Engineer: The target is the addiction module toxin RelE from Verrucomicrobiota: MPLFTELITGLVDDTAYAEFQKELLRNPKKGNVIPHSGGLRKIRMRLPGRGKSGGARVIYLHLEERVIIVFFYVYTKAKSEDLSPDQLKRLRAAAAVIKQEFKL

The starting minibinder is: EDFSDEDLEKLIKAIAELVAALFKDGEVKGERIRKSDGYYRFEFSLESGKGIFDIAIISSKEDLKEVLKEKSPKDFYRDMLKNWSEYKKEYLNQ

Computed backbone of the complex, before any changes:
Amino acid sequence: MPLFTELITGLVDDTAYAEFQKELLRNPKKGNVIPHSGGLRKIRMRLPGRGKSGGARVIYLHLEERVIIVFFYVYTKAKSEDLSPDQLKRLRAAAAVIKQEFKL
Amino acid sequence: EDFSDEDLEKLIKAIAELVAALFKDGEVKGERIRKSDGYYRFEFSLESGKGIFDIAIISSKEDLKEVLKEKSPKDFYRDMLKNWSEYKKEYLNQ
């Protein structure tokens, strides 16, 4: 079973991935808020090695005080690029708990 | 207020373990911590249900130190597990 990082390096090199992460840290509110998600945001990362296949979807949580959790959902066995209702429910749960623990 | 790199790593790992636990049918693969000038990145792959997730928890050393001023890494991990147990009751067993 391939590691997920092996899938990502087949789509985008590590330099481009690191630059995307740095850009998001500089502008953590760039992604659109997903309605009713507890603050999750969605943004597309362009895939220069596969420019004609479209970009990867990145779902992330920005805590007001600078923690970003980045989730890539690039491929599924169902080949869906969008979150299922169950996946969104799980990420909403994660966001709620994480936000509670980071209230200082 | 001078926290070691080990303390910061324990904190970011505790956050990552919480995220992984939210995917109870998930299998964690490919864990690594990457340290850059001023930043920590904890990266792992999680296979759960219909997808593979490449998860990164990214924070500055300064932000992690602010969290540690309120709680030790051990207390943070303990509190997260307690809150997760209560959250599972509310969200998954209703």
């Amino acid at each position: 079973m391939p590691l997920f990082t092996e899938l990502i390096t087949g789509l985008v090199d590590d330099t481009a991935y690191a630059e995307f992460q740095k850009e998001l840290l500089r502008n953590p509110k760039k992604g659109n808020v997903i309605p009713h998600s507890g603050g999750l945001r969605k943004i597309r990362m362009r895939l220069p090695g596969r420019g004609k296949s479209g970009g990867a979807r990145v779902i992330y949580l920005h805590l007001e005080e600078r923690v970003i959790i980045v989730f890539f959902y690039v491929y599924t066995k169902a080949k869906s690029e969008d979150l299922s209702p169950d996946q969104l429910k799980r990420l909403r749960a994660a966001a709620a708990v994480i936000k509670q623990e980071f209230k200082l | 207020e001078d926290f070691s790199d080990e303390d910061l790593e324990k904190l970011i790992k505790a956050i990552a373990e919480l995220v992984a636990a939210l995917f109870k049918d998930g299998e964690v693969k490919g864990e690594r911590i990457r340290k850059s000038d001023g930043y920590y990145r904890f990266e792992f792959s999680l296979e759960s249900g219909k997808g593979i997730f490449d998860i990164a928890i990214i924070s500055s050393k300064e932000d992690l130190k602010e969290v540690l001023k309120e709680k030790s890494p051990k207390d943070f991990y303990r509190d997260m597990l307690k809150n997760w147990s209560e959250y599972k009751k509310e969200y998954l067993n209703q």

Analyst: Every structure and binding verdict here is a prediction from a modeled interface, not a measurement.

Engineer: The first candidate is S59D/E62R. Binder Ser59, on strand 4, grazes target Val67, while Glu62 has no lasting contact. Is binding diminished?

Analyst: Yes, it is predicted to be diminished, so the starting design remains the parent. No reliable pose emerges, leaving the cause open.

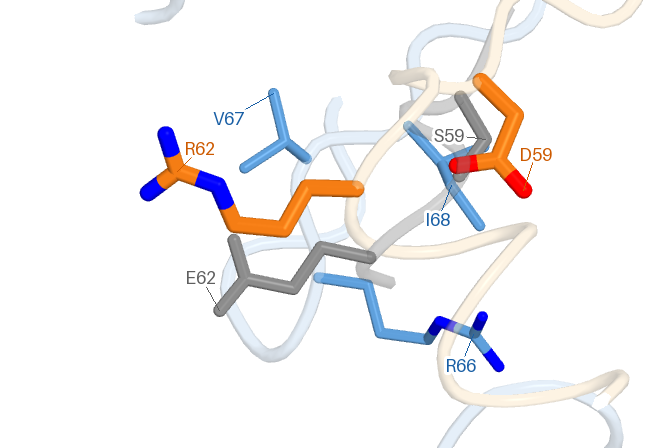
S59D/E62R near target Arg66, Val67 and Ile68, with old side chains gray, new ones orange and target residues blue. These views use one predicted model apiece and draw its polar contacts as dashes; the text counts only contacts that most of the models share.

Engineer: Binder Ile57, on strand 4, rests against target Ile69. Would you expect I57D/E62Q to loosen the hold?

Analyst: Yes, the predicted hold loosens greatly, with no dependable pose. Burying a charge against a hydrophobic strand may be costly.

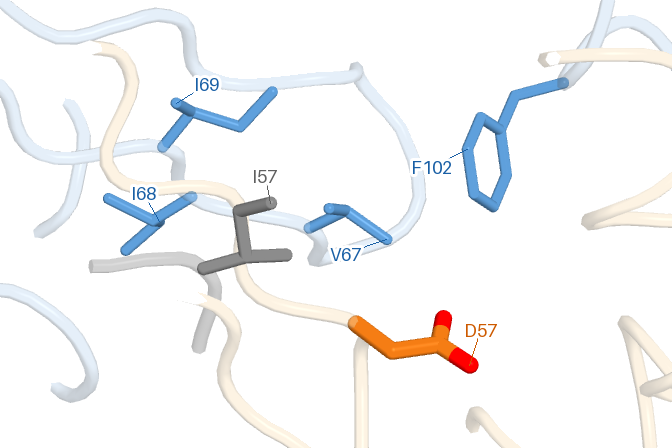
I57D overlaid on the parent's pose, near target Val67, Ile68, Ile69 and Phe102.

Engineer: Binder Ala56 pairs backbones with target Val70, and Asn83 hydrogen-bonds to target Glu101. Rate A56S/N83R.

Analyst: Neutral, most likely, so the parent stays. Ser56 hydrogen-bonds to target Gln21 and pairs with Phe71. Arg83 meets target Val97 and Gln100 and forms a salt bridge with Glu101. The contacts don't explain why nothing is gained.

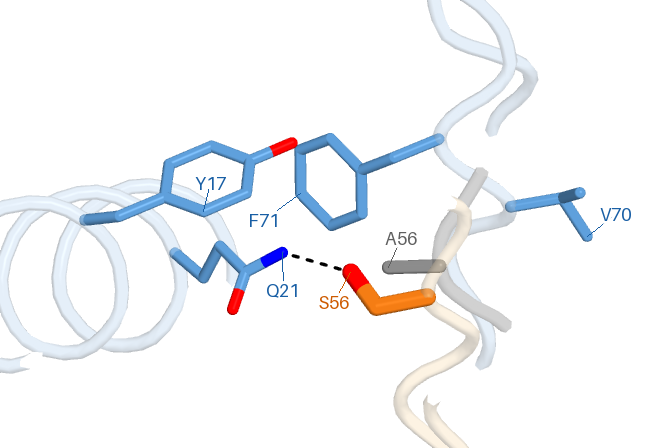
A56S near target Tyr17, Gln21, Val70 and Phe71.

Engineer: E47D/S59V changes binder Glu47, which has no stable contact, and Ser59 again. Better, worse or the same?

Analyst: Predicted worse, and the pose is too uncertain to show why.

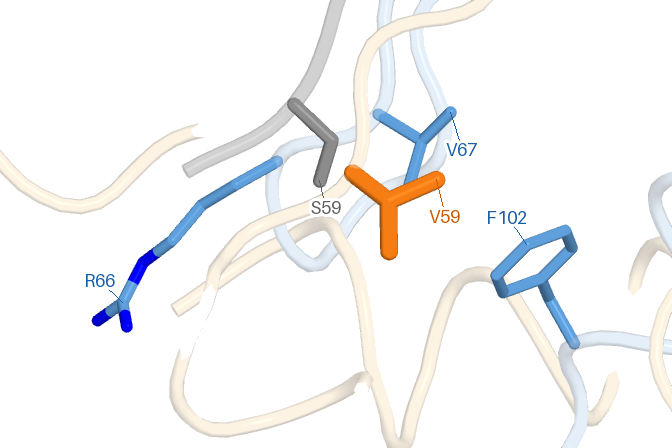
S59V overlaid on the parent's pose, near target Arg66, Val67 and Phe102.

Engineer: In I15M/D25Y, binder Ile15 on helix 1 starts against target Phe102, and loop residue Asp25 brushes target Arg90. Is binding diminished?

Analyst: Yes, in the prediction, with no trustworthy pose. Flexible methionine may fit the aromatic ring less well, though either substitution could be responsible.

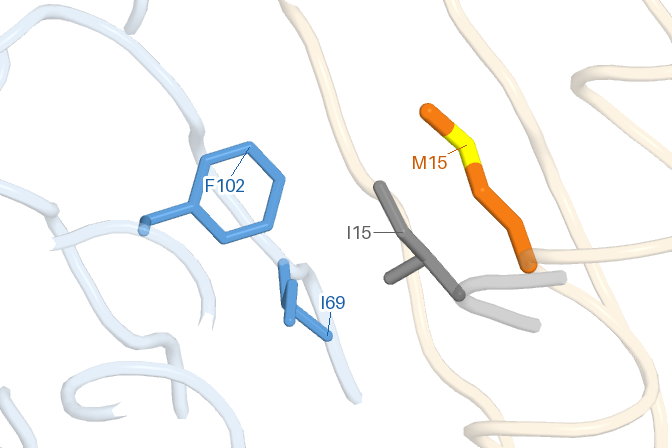
I15M overlaid on the parent's pose, near target Ile69 and Phe102.

Engineer: S59K/D79E revisits binder Ser59 and changes Asp79, which sits near the similarly charged target Glu101. Does the hold loosen?

Analyst: Yes, it is expected to, without a settled pose. Aspartate, valine and lysine at 59 all accompany losses, hinting that serine suits this spot, though none comes alone.

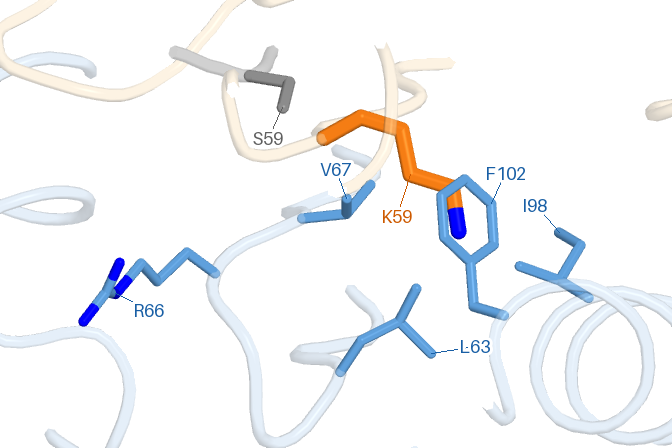
S59K overlaid on the parent's pose, near target Arg66, Val67, Ile98 and Phe102.

Engineer: Binder Asp54 touches target Phe4 and Ile8 and pairs backbones with Phe72. Binder Phe76 lies against target Glu101 and Phe102. Rate D54L/F76N.

Analyst: Harmful, most likely, with no clear pose. Asparagine probably cannot replace the ring's packing, but Leu54 may also contribute.

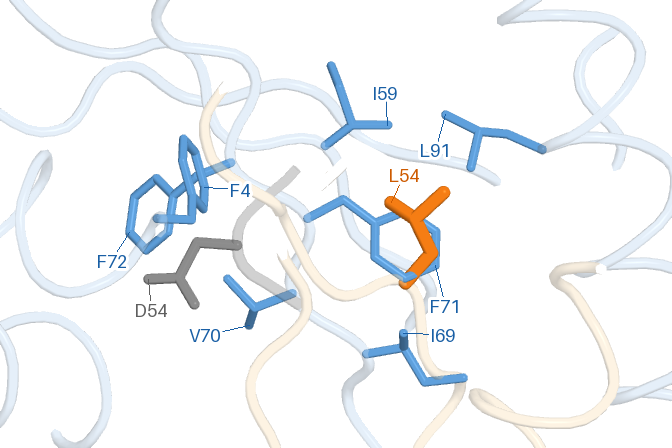
D54L overlaid on the parent's pose, near target Phe4, Val70, Phe71 and Phe72.

Engineer: Binder Arg34 forms a salt bridge with target Asp14, and Tyr87 covers target Ala93, Ala96 and Val97. How does R34H/Y87M compare with the parent?

Analyst: Worse, by prediction, and the pose is unresolved. Histidine is shorter and mostly uncharged, while methionine lacks a broad ring, so both contacts may suffer.

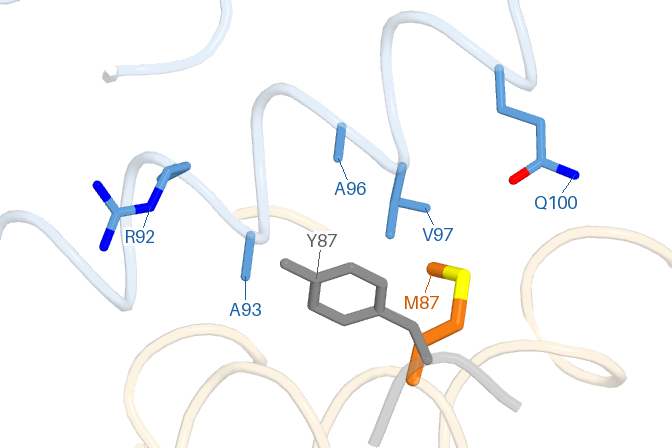
Y87M overlaid on the parent's pose, near target Ala93, Ala96, Val97 and Gln100.

Engineer: E70A/F76L changes binder Glu70, which leans on target Leu104, along with Phe76. Is binding diminished?

Analyst: Yes, predicted binding falls, with no credible pose. Both side chains shrink, plausibly uncovering the target's C-terminal end.

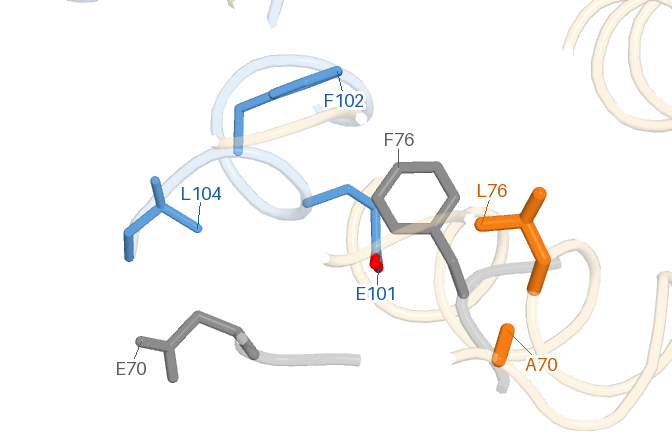
E70A/F76L overlaid on the parent's pose, near target Glu101, Phe102 and Leu104.

Engineer: A56S/I58V changes binder Ala56, paired with target Val70, and Ile58, which contacts target Gln21 and Leu25. Would you expect a looser hold?

Analyst: No, the predicted hold tightens greatly, and this becomes the parent. Ser56 again bonds to target Gln21 and Phe71. Val58 keeps the old contacts, adds target Phe71 and pairs backbones with Ile69. The smaller side chain may let the strands seat better. A56S gave no gain alongside N83R, so valine or the combination probably matters.

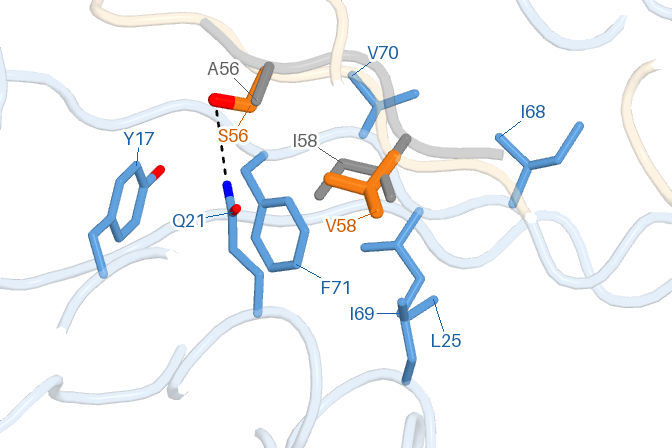
A56S/I58V near target Gln21, Leu25, Ile69 and Phe71.

Engineer: Binder Asp63, on helix 2, touches target Arg66 and Val67. Met80, on helix 3, touches target Glu101. Rate D63A/M80F.

Analyst: Beneficial, most likely, and both carry forward. Ala63 nestles against target Val67 and Ile68, and Phe80 against Val97. Binder Ser59 gains a hydrogen bond to target Val67's backbone. Both new residues appear to suit their hydrophobic neighbors, though their effects cannot be separated.

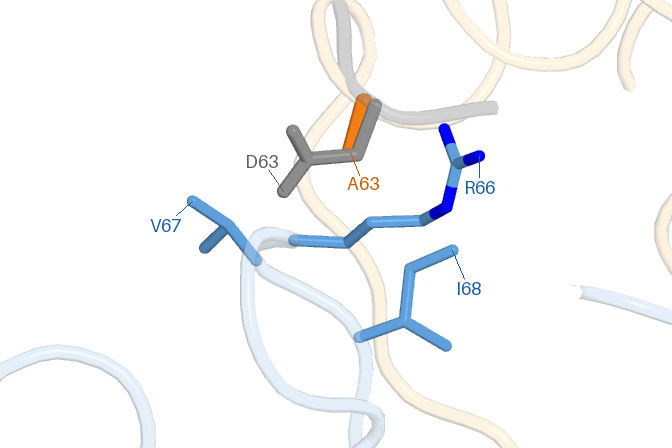
D63A near target Arg66, Val67 and Ile68.

Engineer: Binder Lys24 skims target Arg90, and Ile52 contacts target Pro2 and Leu3. Is K24P/I52L better, worse or the same?

Analyst: About the same in the prediction, so it is not kept. Pro24 settles against target Arg90, while Leu52 has no persistent contact. These effects may cancel, or both may be minor.

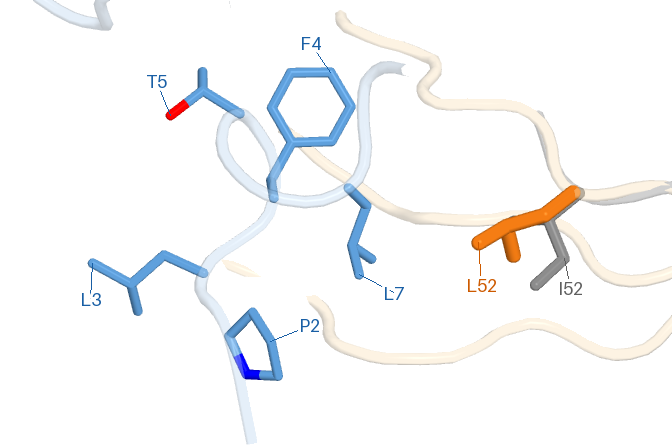
I52L near target Pro2, Leu3 and Leu7.

Engineer: Y39I/I52L repeats that leucine and replaces binder Tyr39, on strand 3 against target Leu25. Is binding diminished?

Analyst: No, it is predicted to be roughly undiminished, and the parent stays. Ile39 contacts target Lys22 and Leu25, and Leu52 finds target Leu7. An aromatic ring seems unnecessary at 39.

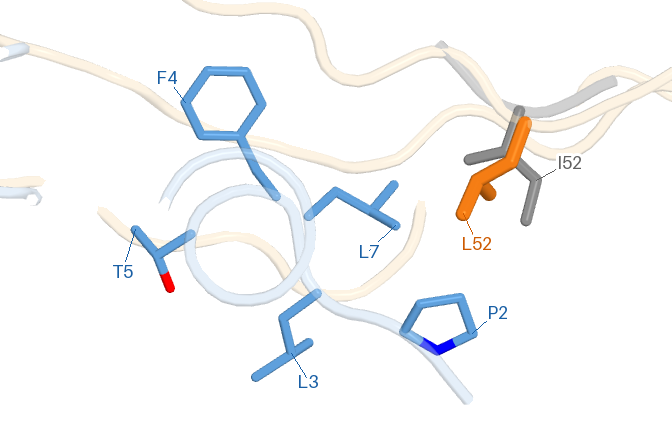
I52L near target Pro2, Leu3, Thr5 and Leu7.

Engineer: Binder Arg41 lies against target Ala18, and Asn83 now only brushes target Glu101. Would R41S/N83A loosen the hold?

Analyst: Yes, it loosens in the model. Ser41 hydrogen-bonds to target Gln21, and Ala83 still makes little contact. Binder Arg34 loses its salt bridge to target Asp14, so shortening Arg41 may unsettle this polar cluster.

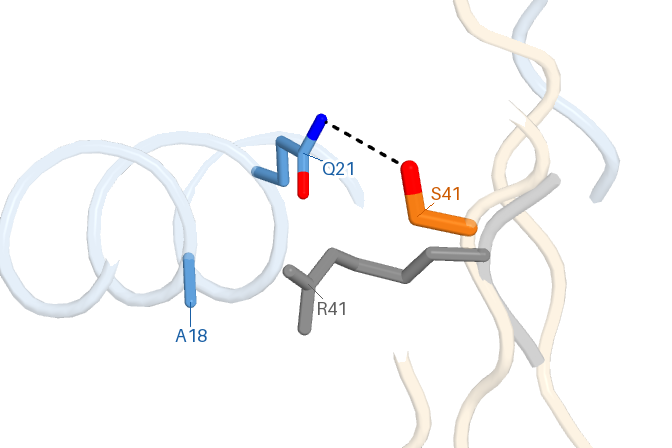
R41S near target Ala18 and Gln21.

Engineer: Y39N/E70Q changes binder Tyr39, against target Leu25, and Glu70, which now bridges to target Arg66 besides touching Leu104. How do you rate it?

Analyst: Very harmful, most likely. Asn39 hardly reaches target Leu25, and Gln70 keeps Leu104 but loses the salt bridge. Hydrophobic cover and charge pairing may both matter.

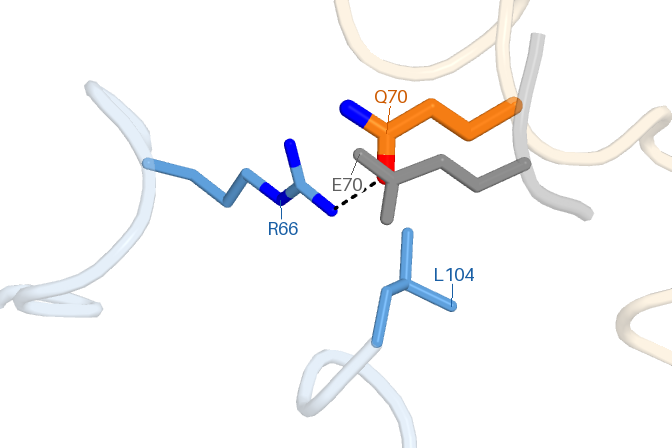
E70Q near target Arg66 and Leu104.

Engineer: I52L/S56Y changes binder Ile52, by the target's N-terminus, and Ser56, bonded to target Gln21 and Phe71. Better, worse or the same?

Analyst: Predicted far worse. Leu52 makes only glancing contacts. Tyr56 presses on target Tyr17, Gln21 and Phe71, keeping the backbone pairing but losing the Gln21 hydrogen bond. I52L appeared in neutral candidates, so tyrosine's bulk is the likelier cause.

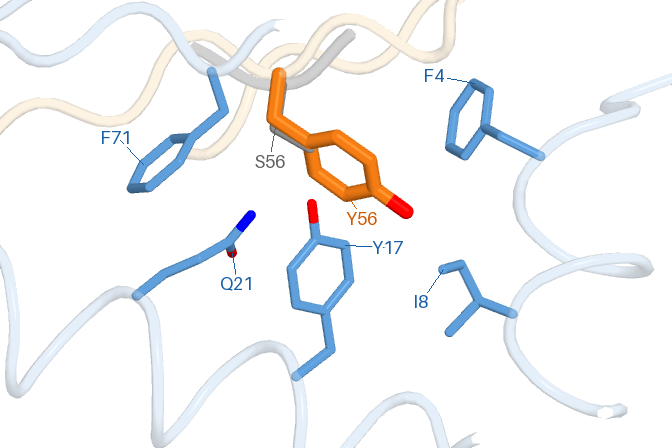
S56Y near target Tyr17, Gln21 and Phe71.

Engineer: Binder Phe53 sits among target Tyr73, Gln87 and Leu91. Asp54 now hydrogen-bonds to target Thr5 and touches Leu7. Does F53V/D54L diminish binding?

Analyst: Yes, predicted binding drops sharply, with no reliable pose. Valine probably underfills the ring's site, and leucine's side chain cannot hydrogen-bond.

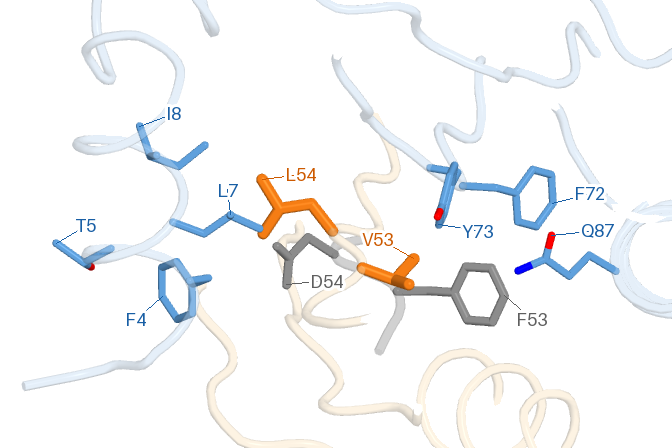
F53V/D54L near target Thr5, Leu7, Tyr73 and Gln87.

Engineer: Binder Glu43 sits near target Asp14, another negative charge, and Glu70 bridges to target Arg66. Would you expect E43L/E70N to loosen the hold?

Analyst: Yes, the modeled hold loosens greatly, and no pose is convincing. Every candidate replacing Glu70 fares worse, suggesting its charge matters, though leucine may also suit the polar site at 43 poorly.

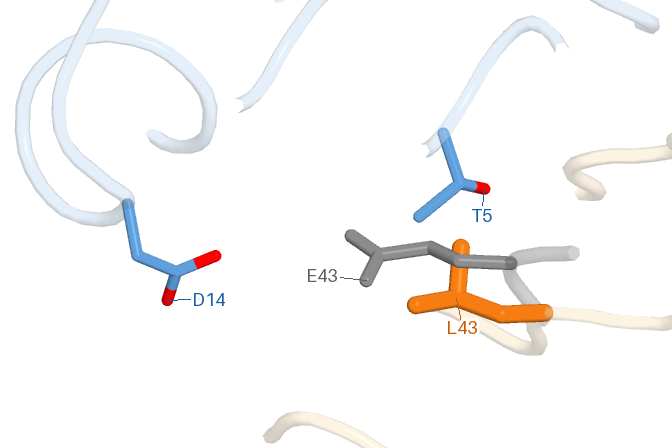
E43L near target Thr5 and Asp14.

Engineer: Y39I/E43N changes binder Tyr39, against target Leu25, and Glu43, near target Asp14. Rate it.

Analyst: Beneficial, most likely, and it becomes the parent. Ile39 contacts target Lys22 and Leu25, while Asn43 has no regular partner. Y39I was neutral alongside I52L, so removing the repulsion while staying polar plausibly helps.

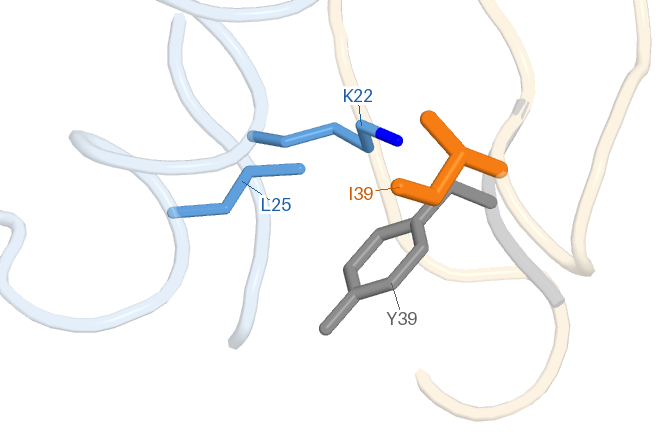
Y39I near target Lys22 and Leu25.

Engineer: Which design is best overall?

Analyst: That one, predicted to bind far better than the start, with a confidently modeled interface. It carries Y39I/E43N/A56S/I58V/D63A/M80F: EDFSDEDLEKLIKAIAELVAALFKDGEVKGERIRKSDGIYRFNFSLESGKGIFDISIVSSKEALKEVLKEKSPKDFYRDFLKNWSEYKKEYLNQ

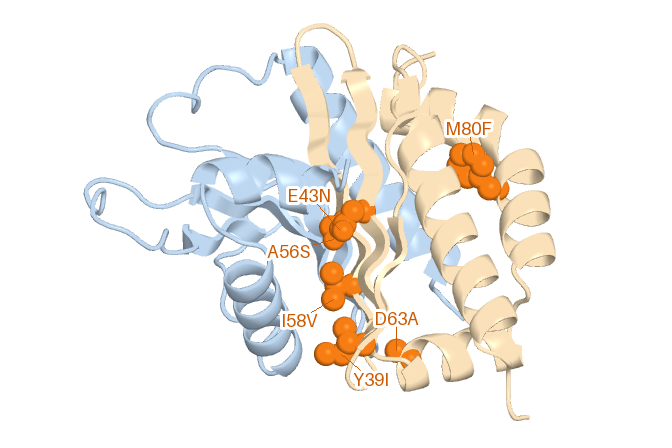
The final complex, target pale blue and binder pale orange, with side chains that differ from the start as orange spheres.

Engineer: What does this target want from a binder?

Analyst: The predictions favor a strand pairing with target Val67, Ile69 and Phe71, bearing small serines at binder 56 and 59, isoleucine at 57 and valine at 58. They favor hydrophobic cover from binder Ile39 on target Leu25, Ala63 on Val67 and Ile68, and Phe53 by Tyr73 and Leu91. Binder Ile15, Phe76, Phe80 and Tyr87 cover the target's C-terminal helix.

Among polar residues, they favor binder Arg34 and Arg41 facing target Asp14, neutral Asn43 nearby, and Glu70 facing target Arg66. They disfavor bulk at binder 56, charge at 57 or 59, leucine at 54, a short polar residue at 39, and losing the rings at 53, 76 or 87. Since substitutions come in pairs, each single-position preference remains an inference.